Target, a NadR/Ttd14 AAA domain-containing protein from a Flavobacteriales bacterium: MEKFVITGAPGTGKTSIINHLKTKGYNCVDEISREIISEQIASDGEILPWKNLSAFSERVFKLRESQLINSKNTLIFFDRGIVDIDAYMKLDRLEIPKHLEESIKKNRYNTEVFYTPIWKEIYINDEERKESIEQAKQIEKKILSSYTLYDYQLIKVPKGNVEERANFILSHIKKNRNIAIN

Starting design, a 69-residue minibinder: MTAKEEFKGITLFVMMNLEELFMNEKFHKTLKKLQKKMREAKNEEEEKKVFEEFQKFQQESWKEFEKSQ

Predicted complex (target, then binder):
């Protein structure tokens, strides 16, 4: 299985790692919430997070599910996965719909999931954002819990610059899966 | 879901999935004011009023943020 999720709480450098992998020529699937919001606003749609978070979450899930199902069996990095949706539904104290739970069990990424951990230094220089670090910790806990619940193995990406972190991921994959990485 | 709970859930969603908007200083300052209003709301009617203000704020902030990109 060559479909790897990279996840993590906000502010942990996940997107920078994904962008770096793209510049190296790797296939990556971006986060899609922004495109869905823009599409809905352009069409005067009502499926927006601040108007109907449940319907929006379902829309994101279906697109993520399609990306997973329709992707080739080649090395691909996903900027978050369908399991992240389980995590934030639980943060919102919602029960995950049964069809989403069944899809998560059926449609699998590689068992090894990389995550970018929270670093205290991310929020230290902004006293007005102290509440944000506590929210980021709550998000991280739920993400890790959700991936563990669905039998994924979480691999912590160590602290470092974006190149060091990307190389850690690539080296880990090469060592464990004998995948040609150019 | 209560208005207070919906406010919290949408805020966590924005933080998790729309990080660049969440980190925008103008957005953050207004969000802090609304969070304070929600904490100080004394009943469900006041909570709903703050939540409606929040929904309008989110829509306007997204449009403004998109234009600046």
């Amino acid at each position: 299985m060559e479909k790897f999720v990279i996840t993590g709480a906000p502010g942990t450098g996940k997107t920078s790692i994904i962008n770096h992998l793209k510049t190296k020529g790797y296939n990556c699937v971006d986060e899609i919430s922004r495109e869905i919001i823009s599409e809905q606003i352009a069409s005067d749609g009502e499926i927006l997070p601040w108007k109907n978070l449940s319907a929006f979450s379902e829309r994101v899930f279906k697109l993520r599910e399609s990306q997973l199902i329709n992707s080739k069996n080649t090395l691909i990095f996903f900027d978050r996965g369908i399991v992240d949706i389980d995590a934030y539904m639980k943060l919102d104290r919602l029960e995950i719909p049964k069809h989403l739970e069944e899809s998560i069990k059926k449609n699998r990424y590689n068992t090894e999931v990389f995550y970018t951990p929270i670093w205290k230094e991310i929020y230290i220089n902004d006293e007005e954002r102290k509440e944000s670090i506590e929210q980021a910790k709550q998000i991280e806990k739920k993400i890790l819990s959700s991936y563990t619940l669905y039998d994924y193995q979480l691999i912590k990406v160590p602290k470092g610059n974006v190149e060091e972190r990307a190389n850690f991921i690539l080296s880990h994959i090469k060592k464990n899966r004998n995948i040609a990485i150019n | 879901m209560t208005a207070k709970e919906e406010f919290k859930g949408i805020t966590l969603f924005v933080m998790m999935n729309l990080e660049e908007l969440f980190m925008n200083e103008k957005f953050h300052k207004t969000l802090k004011k609304l969070q304070k209003k929600m904490r100080e709301a004394k009943n469900e009617e006041e909570e709903k009023k703050v939540f409606e203000e929040f929904q309008k704020f989110q829509q306007e902030s997204w449009k403004e943020f998109e234009k600046s990109q």

The target site includes nonpolar side chains such as P10, I37, P49, W50, L53, F56 and I139, alongside charged ones such as R34, R80, D92, E128, R129 and E131. The binder meets it with four helices. All structures and effects on binding here come from a predictive model's assessment of the interface, and none is measured. Each mutant is built on, and compared with, the best binder so far, called the reference.

Problem: Binder F22 packs against target S132 and makes a backbone hydrogen bond to R129. Binder K32 bonds to the backbone of target E128 and forms a salt bridge with E131. What do F22Y and K32Y do together?

Solution: Predicted affinity falls, and the starting design remains the reference. Y22 shifts to target P10, while Y32 lies against target E127 and E128. Losing the polar links probably hurts, though either mutation could be responsible.

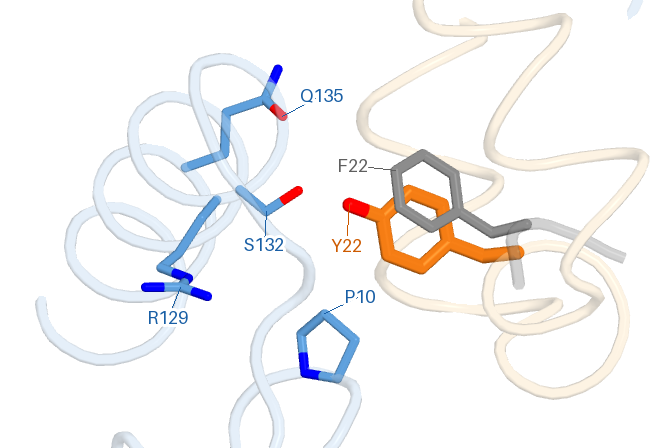
F22Y, with the old side chain gray, the new one orange, and target P10, R129, S132 and Q135 blue. Only one of the repeated predictions is pictured each time, with dashes for its possible hydrogen bonds; some don't hold up in repeat predictions, and the text doesn't count them.

Problem: Binder L12 rests against target Q135 and I139, while binder F51 only grazes target W50. How do L12F and F51I fare?

Solution: This mutant is a far poorer predicted binder. It cannot be placed reliably on the target, so there are no trustworthy contacts to explain why.

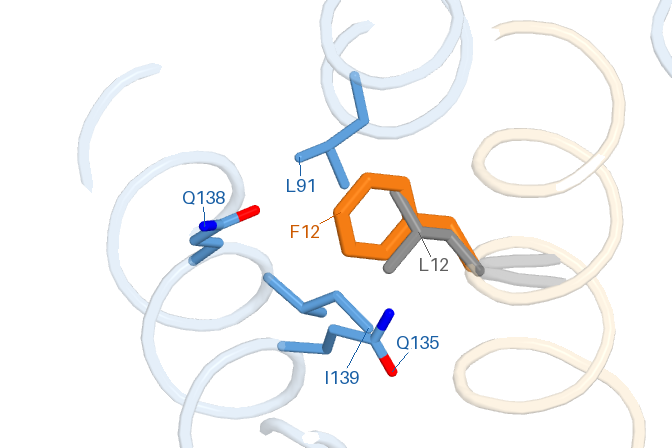
L12F with target L91, Q135, Q138 and I139.

Problem: In helix 1, binder F13 sits among target P49, L53, F56 and Y88. In helix 2, F22 contacts target R129 and S132. What follows from F13V with F22A?

Solution: Computed binding goes down. V13 reaches only target L53 and Y88, and A22 makes no lasting contact. Both side chains shrink, so lost packing at either could explain the drop.

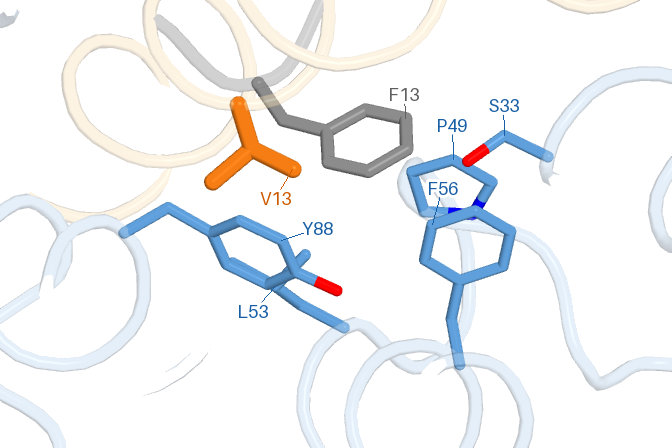
F13V with target P49, L53, F56 and Y88.

Problem: Binder K8, in helix 1, has no consistent partner on the target. Does K8R matter?

Solution: Predicted affinity is about the same, and the mutation is not kept. R8 forms a salt bridge with target D92 and bonds to the backbone of L91, but it also lies against target R93, whose like charge may cancel the benefit.

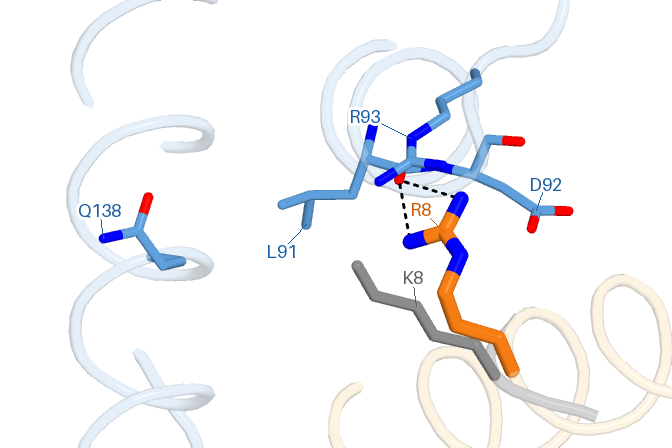
K8R with target L91, D92 and R93.

Problem: Binder M15, also in helix 1, touches target P10, S132, Q135, A136 and I139. What is the effect of M15L?

Solution: The mutant is inferior by the score. Of those partners, L15 retains only Q135. Branched leucine apparently cannot match the reach of methionine's longer, flexible chain.

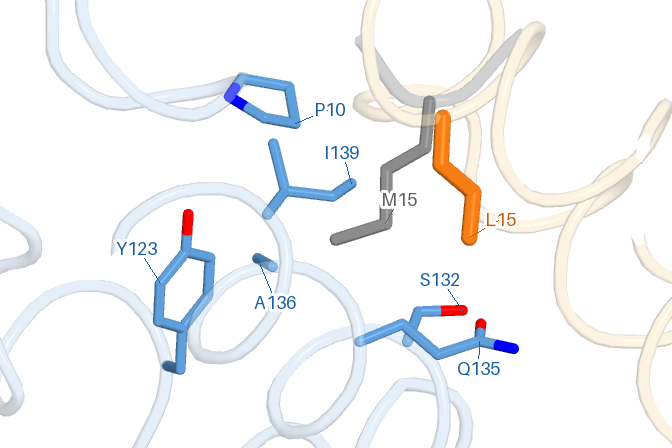
M15L with target P10, S132, Q135, A136 and I139.

Problem: Binder I10 leans on target P49 and W50. Binder M23 lies against target R129 and bonds to it through the backbone. What happens with I10V and M23R?

Solution: Predicted affinity rises, and both mutations enter the reference. V10 keeps the same partners with a smaller side chain, while R23 merely brushes target G11. These contacts do not explain the gain, and neither mutation can be credited alone.

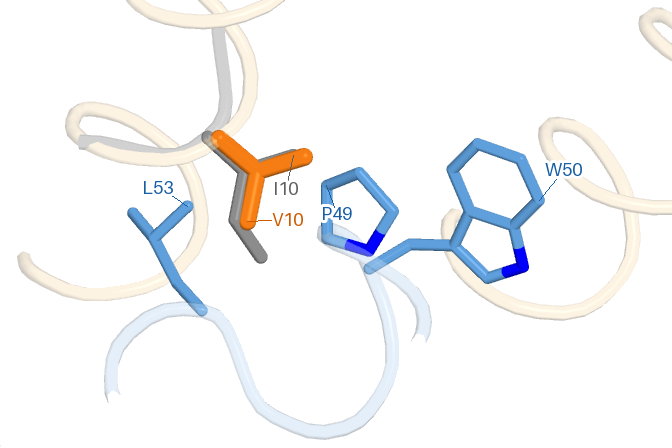
I10V with target P49, W50 and L53.

Problem: In the new reference, binder K32 touches target E128 and pairs with E131, while binder E66, in helix 4, skims target S38. How does K32R with E66N compare?

Solution: Computed binding goes down sharply. R32 forms its salt bridge with target E128 instead of E131, and N66 hydrogen-bonds to target S38. The changed pairing may be costly, as may removing a negative charge near target R34.

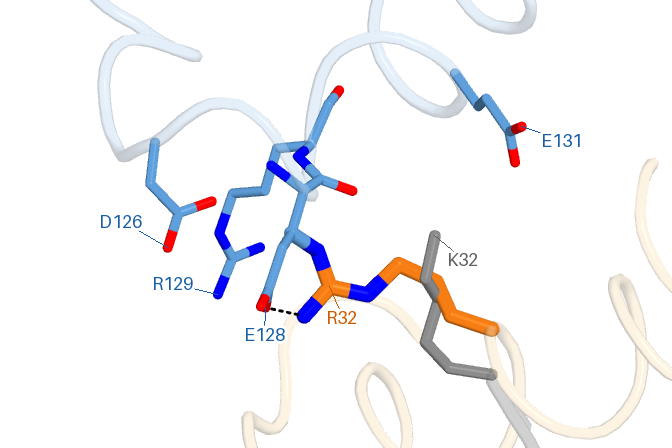
K32R with target E128, R129 and E131.

Problem: Binder G9, in helix 1, has only faint contact with target L53 and D92, as E66 does with target S38. What do G9S and E66D bring?

Solution: The result is a poorer predicted binder. Yet S9 hydrogen-bonds to target Y88 and D92, and D66 bonds to target S38 and pairs with R34. The contacts give no clear reason, although new polar bonds do not always repay the cost of displacing water.

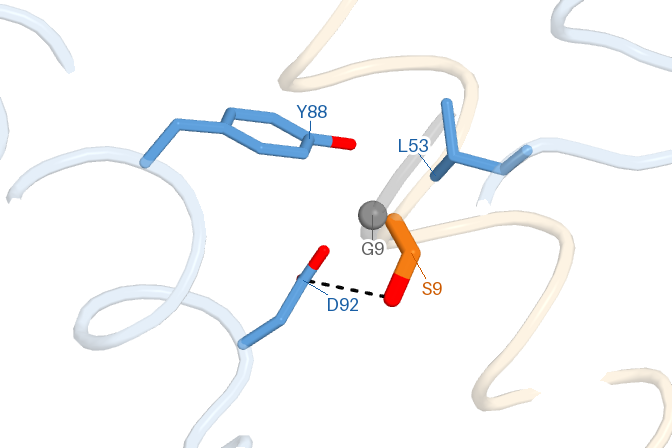
G9S with target L53, Y88 and D92.

Problem: Starting from the same light contacts, G9 by target L53 and D92 and E66 by target S38, what if G9E accompanies E66D?

Solution: Predicted affinity falls steeply. D66 again pairs with target R34, while E9 forms a salt bridge with target R93 but presses against negatively charged D92. Only position 9 differs from the previous mutant, so glutamate seems less suitable than serine, perhaps through repulsion or bulk.

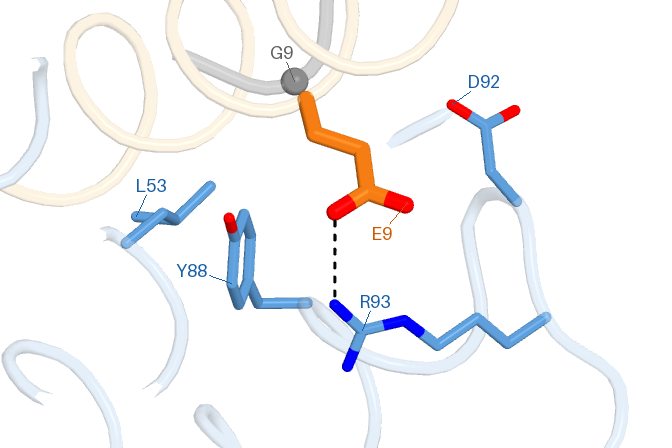
G9E with target L53, Y88, D92 and R93.

Problem: Binder T11 scarcely reaches target Q135, and binder E66 scarcely reaches target S38. Where do T11Q and E66L lead?

Solution: By the score, this mutant is inferior. Q11 stays marginal and L66 settles against target S38. Elsewhere, binder M15 loses target P10 and A136, and binder M16 stops packing against target R80. A less snug helix 1 or the lost charge at 66 could be the cause.

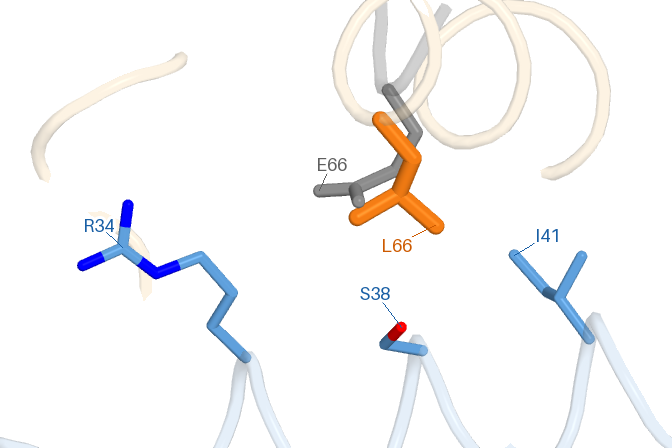
E66L with target R34, S38 and I41.

Problem: From helix 3, binder K32 contacts target E128 and bridges to E131. What does K32N do by itself?

Solution: Computed binding goes down. N32 hydrogen-bonds to the backbone of target E128, but a short, neutral side chain cannot keep the salt bridge. Tyrosine and arginine also lose that link to E131, which suggests it matters, even though binder R39 pairs with E131 here.

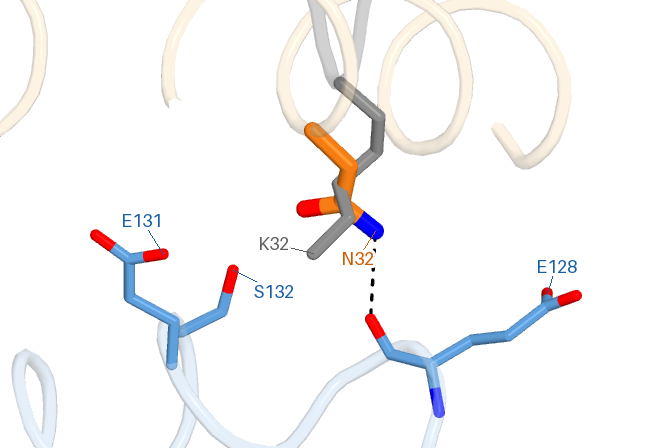
K32N with target E128, E131 and S132.

Problem: Binder F13 contacts target P49, L53, F56 and Y88. How does F13V fare without F22A?

Solution: It makes a poorer predicted binder than the reference. V13 again loses target P49 and F56, and binder W62 loses target W50. Valine is hydrophobic, but probably too small to fill the space the ring occupies.

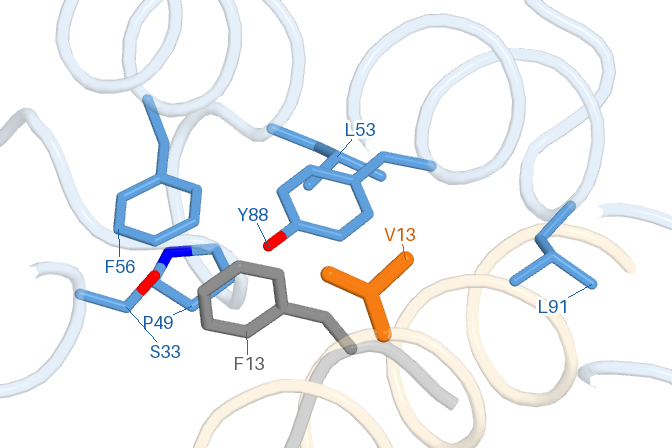
F13V with target P49, L53, F56, Y88 and L91.

Problem: At the binder's N-terminus, M1 rests on target L94. What comes of M1R?

Solution: Computed binding holds roughly level, and the reference stands. R1 keeps target L94 and adds a salt bridge and a hydrogen bond to D92. Meanwhile, binder M16 loses packing with target R80 and D84, possibly offsetting those additions.

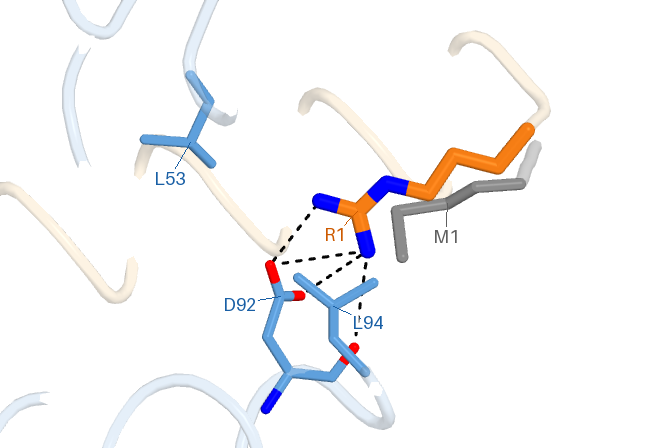
M1R with target L53, D92 and L94.

Problem: Binder E19, in helix 2, lies against target P10 and bonds to the backbone of G11. Binder Q59, in helix 4, both packs against and hydrogen-bonds to target W50. What do E19D and Q59H change?

Solution: Predicted affinity falls. H59 preserves both interactions with target W50, whereas D19 hardly reaches target P10 and G11. The shortened acid is the likelier cause, though it is not tested alone.

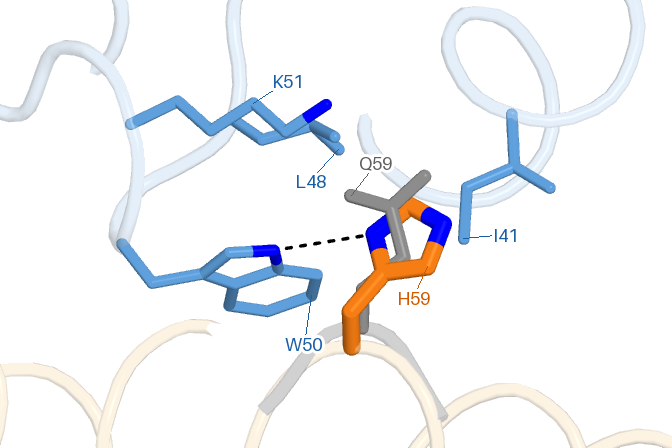
Q59H with target I41, L48, W50 and K51.

Problem: Binder M16 sits among target R80, D84, Y88, I139 and I143, with a backbone hydrogen bond to R80. How does M16D compare?

Solution: It is far inferior by the score. D16 gains a salt bridge with target R80 and a hydrogen bond to Y88, but no longer touches D84 or I143. Binder K32 also loses its bridge to target E131. Burying a charge in this partly nonpolar pocket probably costs more than the new bonds return.

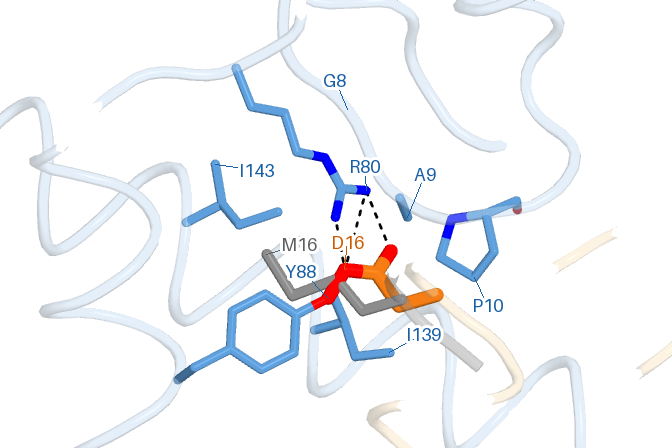
M16D with target P10, R80, Y88, I139 and I143.

Problem: In helix 4, binder W62 lies against target R34, I37, I41 and W50. What does W62F do?

Solution: The mutant is a better predicted binder and becomes the reference. F62 keeps all those partners and adds target S38, while binder N17 gains target Y88 and binder M1 gains target R93. The smaller ring may fit this surface more closely while preserving aromatic packing.

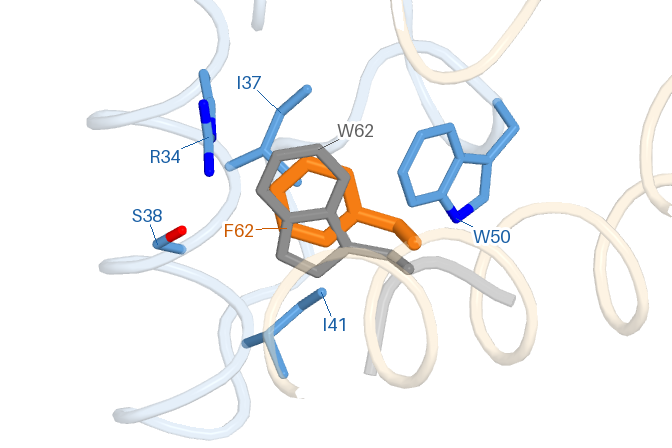
W62F with target R34, I37, S38, I41 and W50.

The best design overall carries I10V, M23R and W62F: MTAKEEFKGVTLFVMMNLEELFRNEKFHKTLKKLQKKMREAKNEEEEKKVFEEFQKFQQESFKEFEKSQ

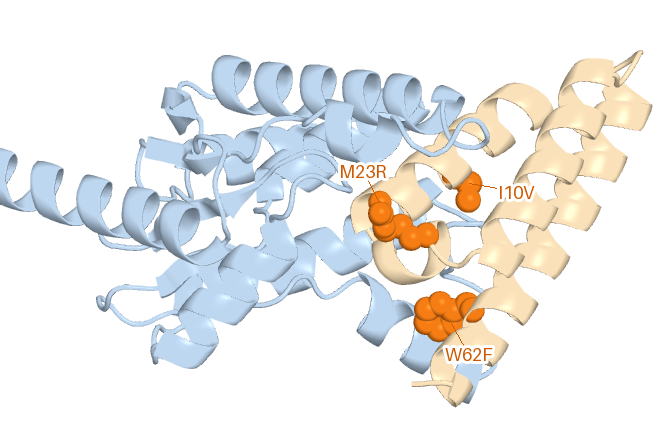
The final complex, with the target pale blue, the binder pale orange, and the side chains changed by I10V, M23R and W62F as orange spheres.

This design is a far better predicted binder than the start, and its interface is modelled with confidence.

The predictions favor a nonpolar face on binder helix 1. It needs an aromatic ring at 13 for target P49, L53, F56 and Y88, and long, flexible methionines at 15 and 16 around target I139. On helix 4, they prefer phenylalanine to tryptophan at 62, against target I37, I41 and W50. Valine at 10 and arginine at 23 are supported only as a pair.

Among polar positions, the predictions favor lysine at 32 for target E131. Less certainly, they favor glutamate at 19 for the backbone of target G11, glutamate at 66 near target R34, and keeping binder G9, L12 and F22, all changed only in double mutants. Arginine at 1 or 8 brings no clear computed gain. The changes they argue against are shrinking the ring at 13 to valine, putting leucine at 15, burying an acid at 16, and placing one at 9 beside target D92, even where a new salt bridge comes in exchange.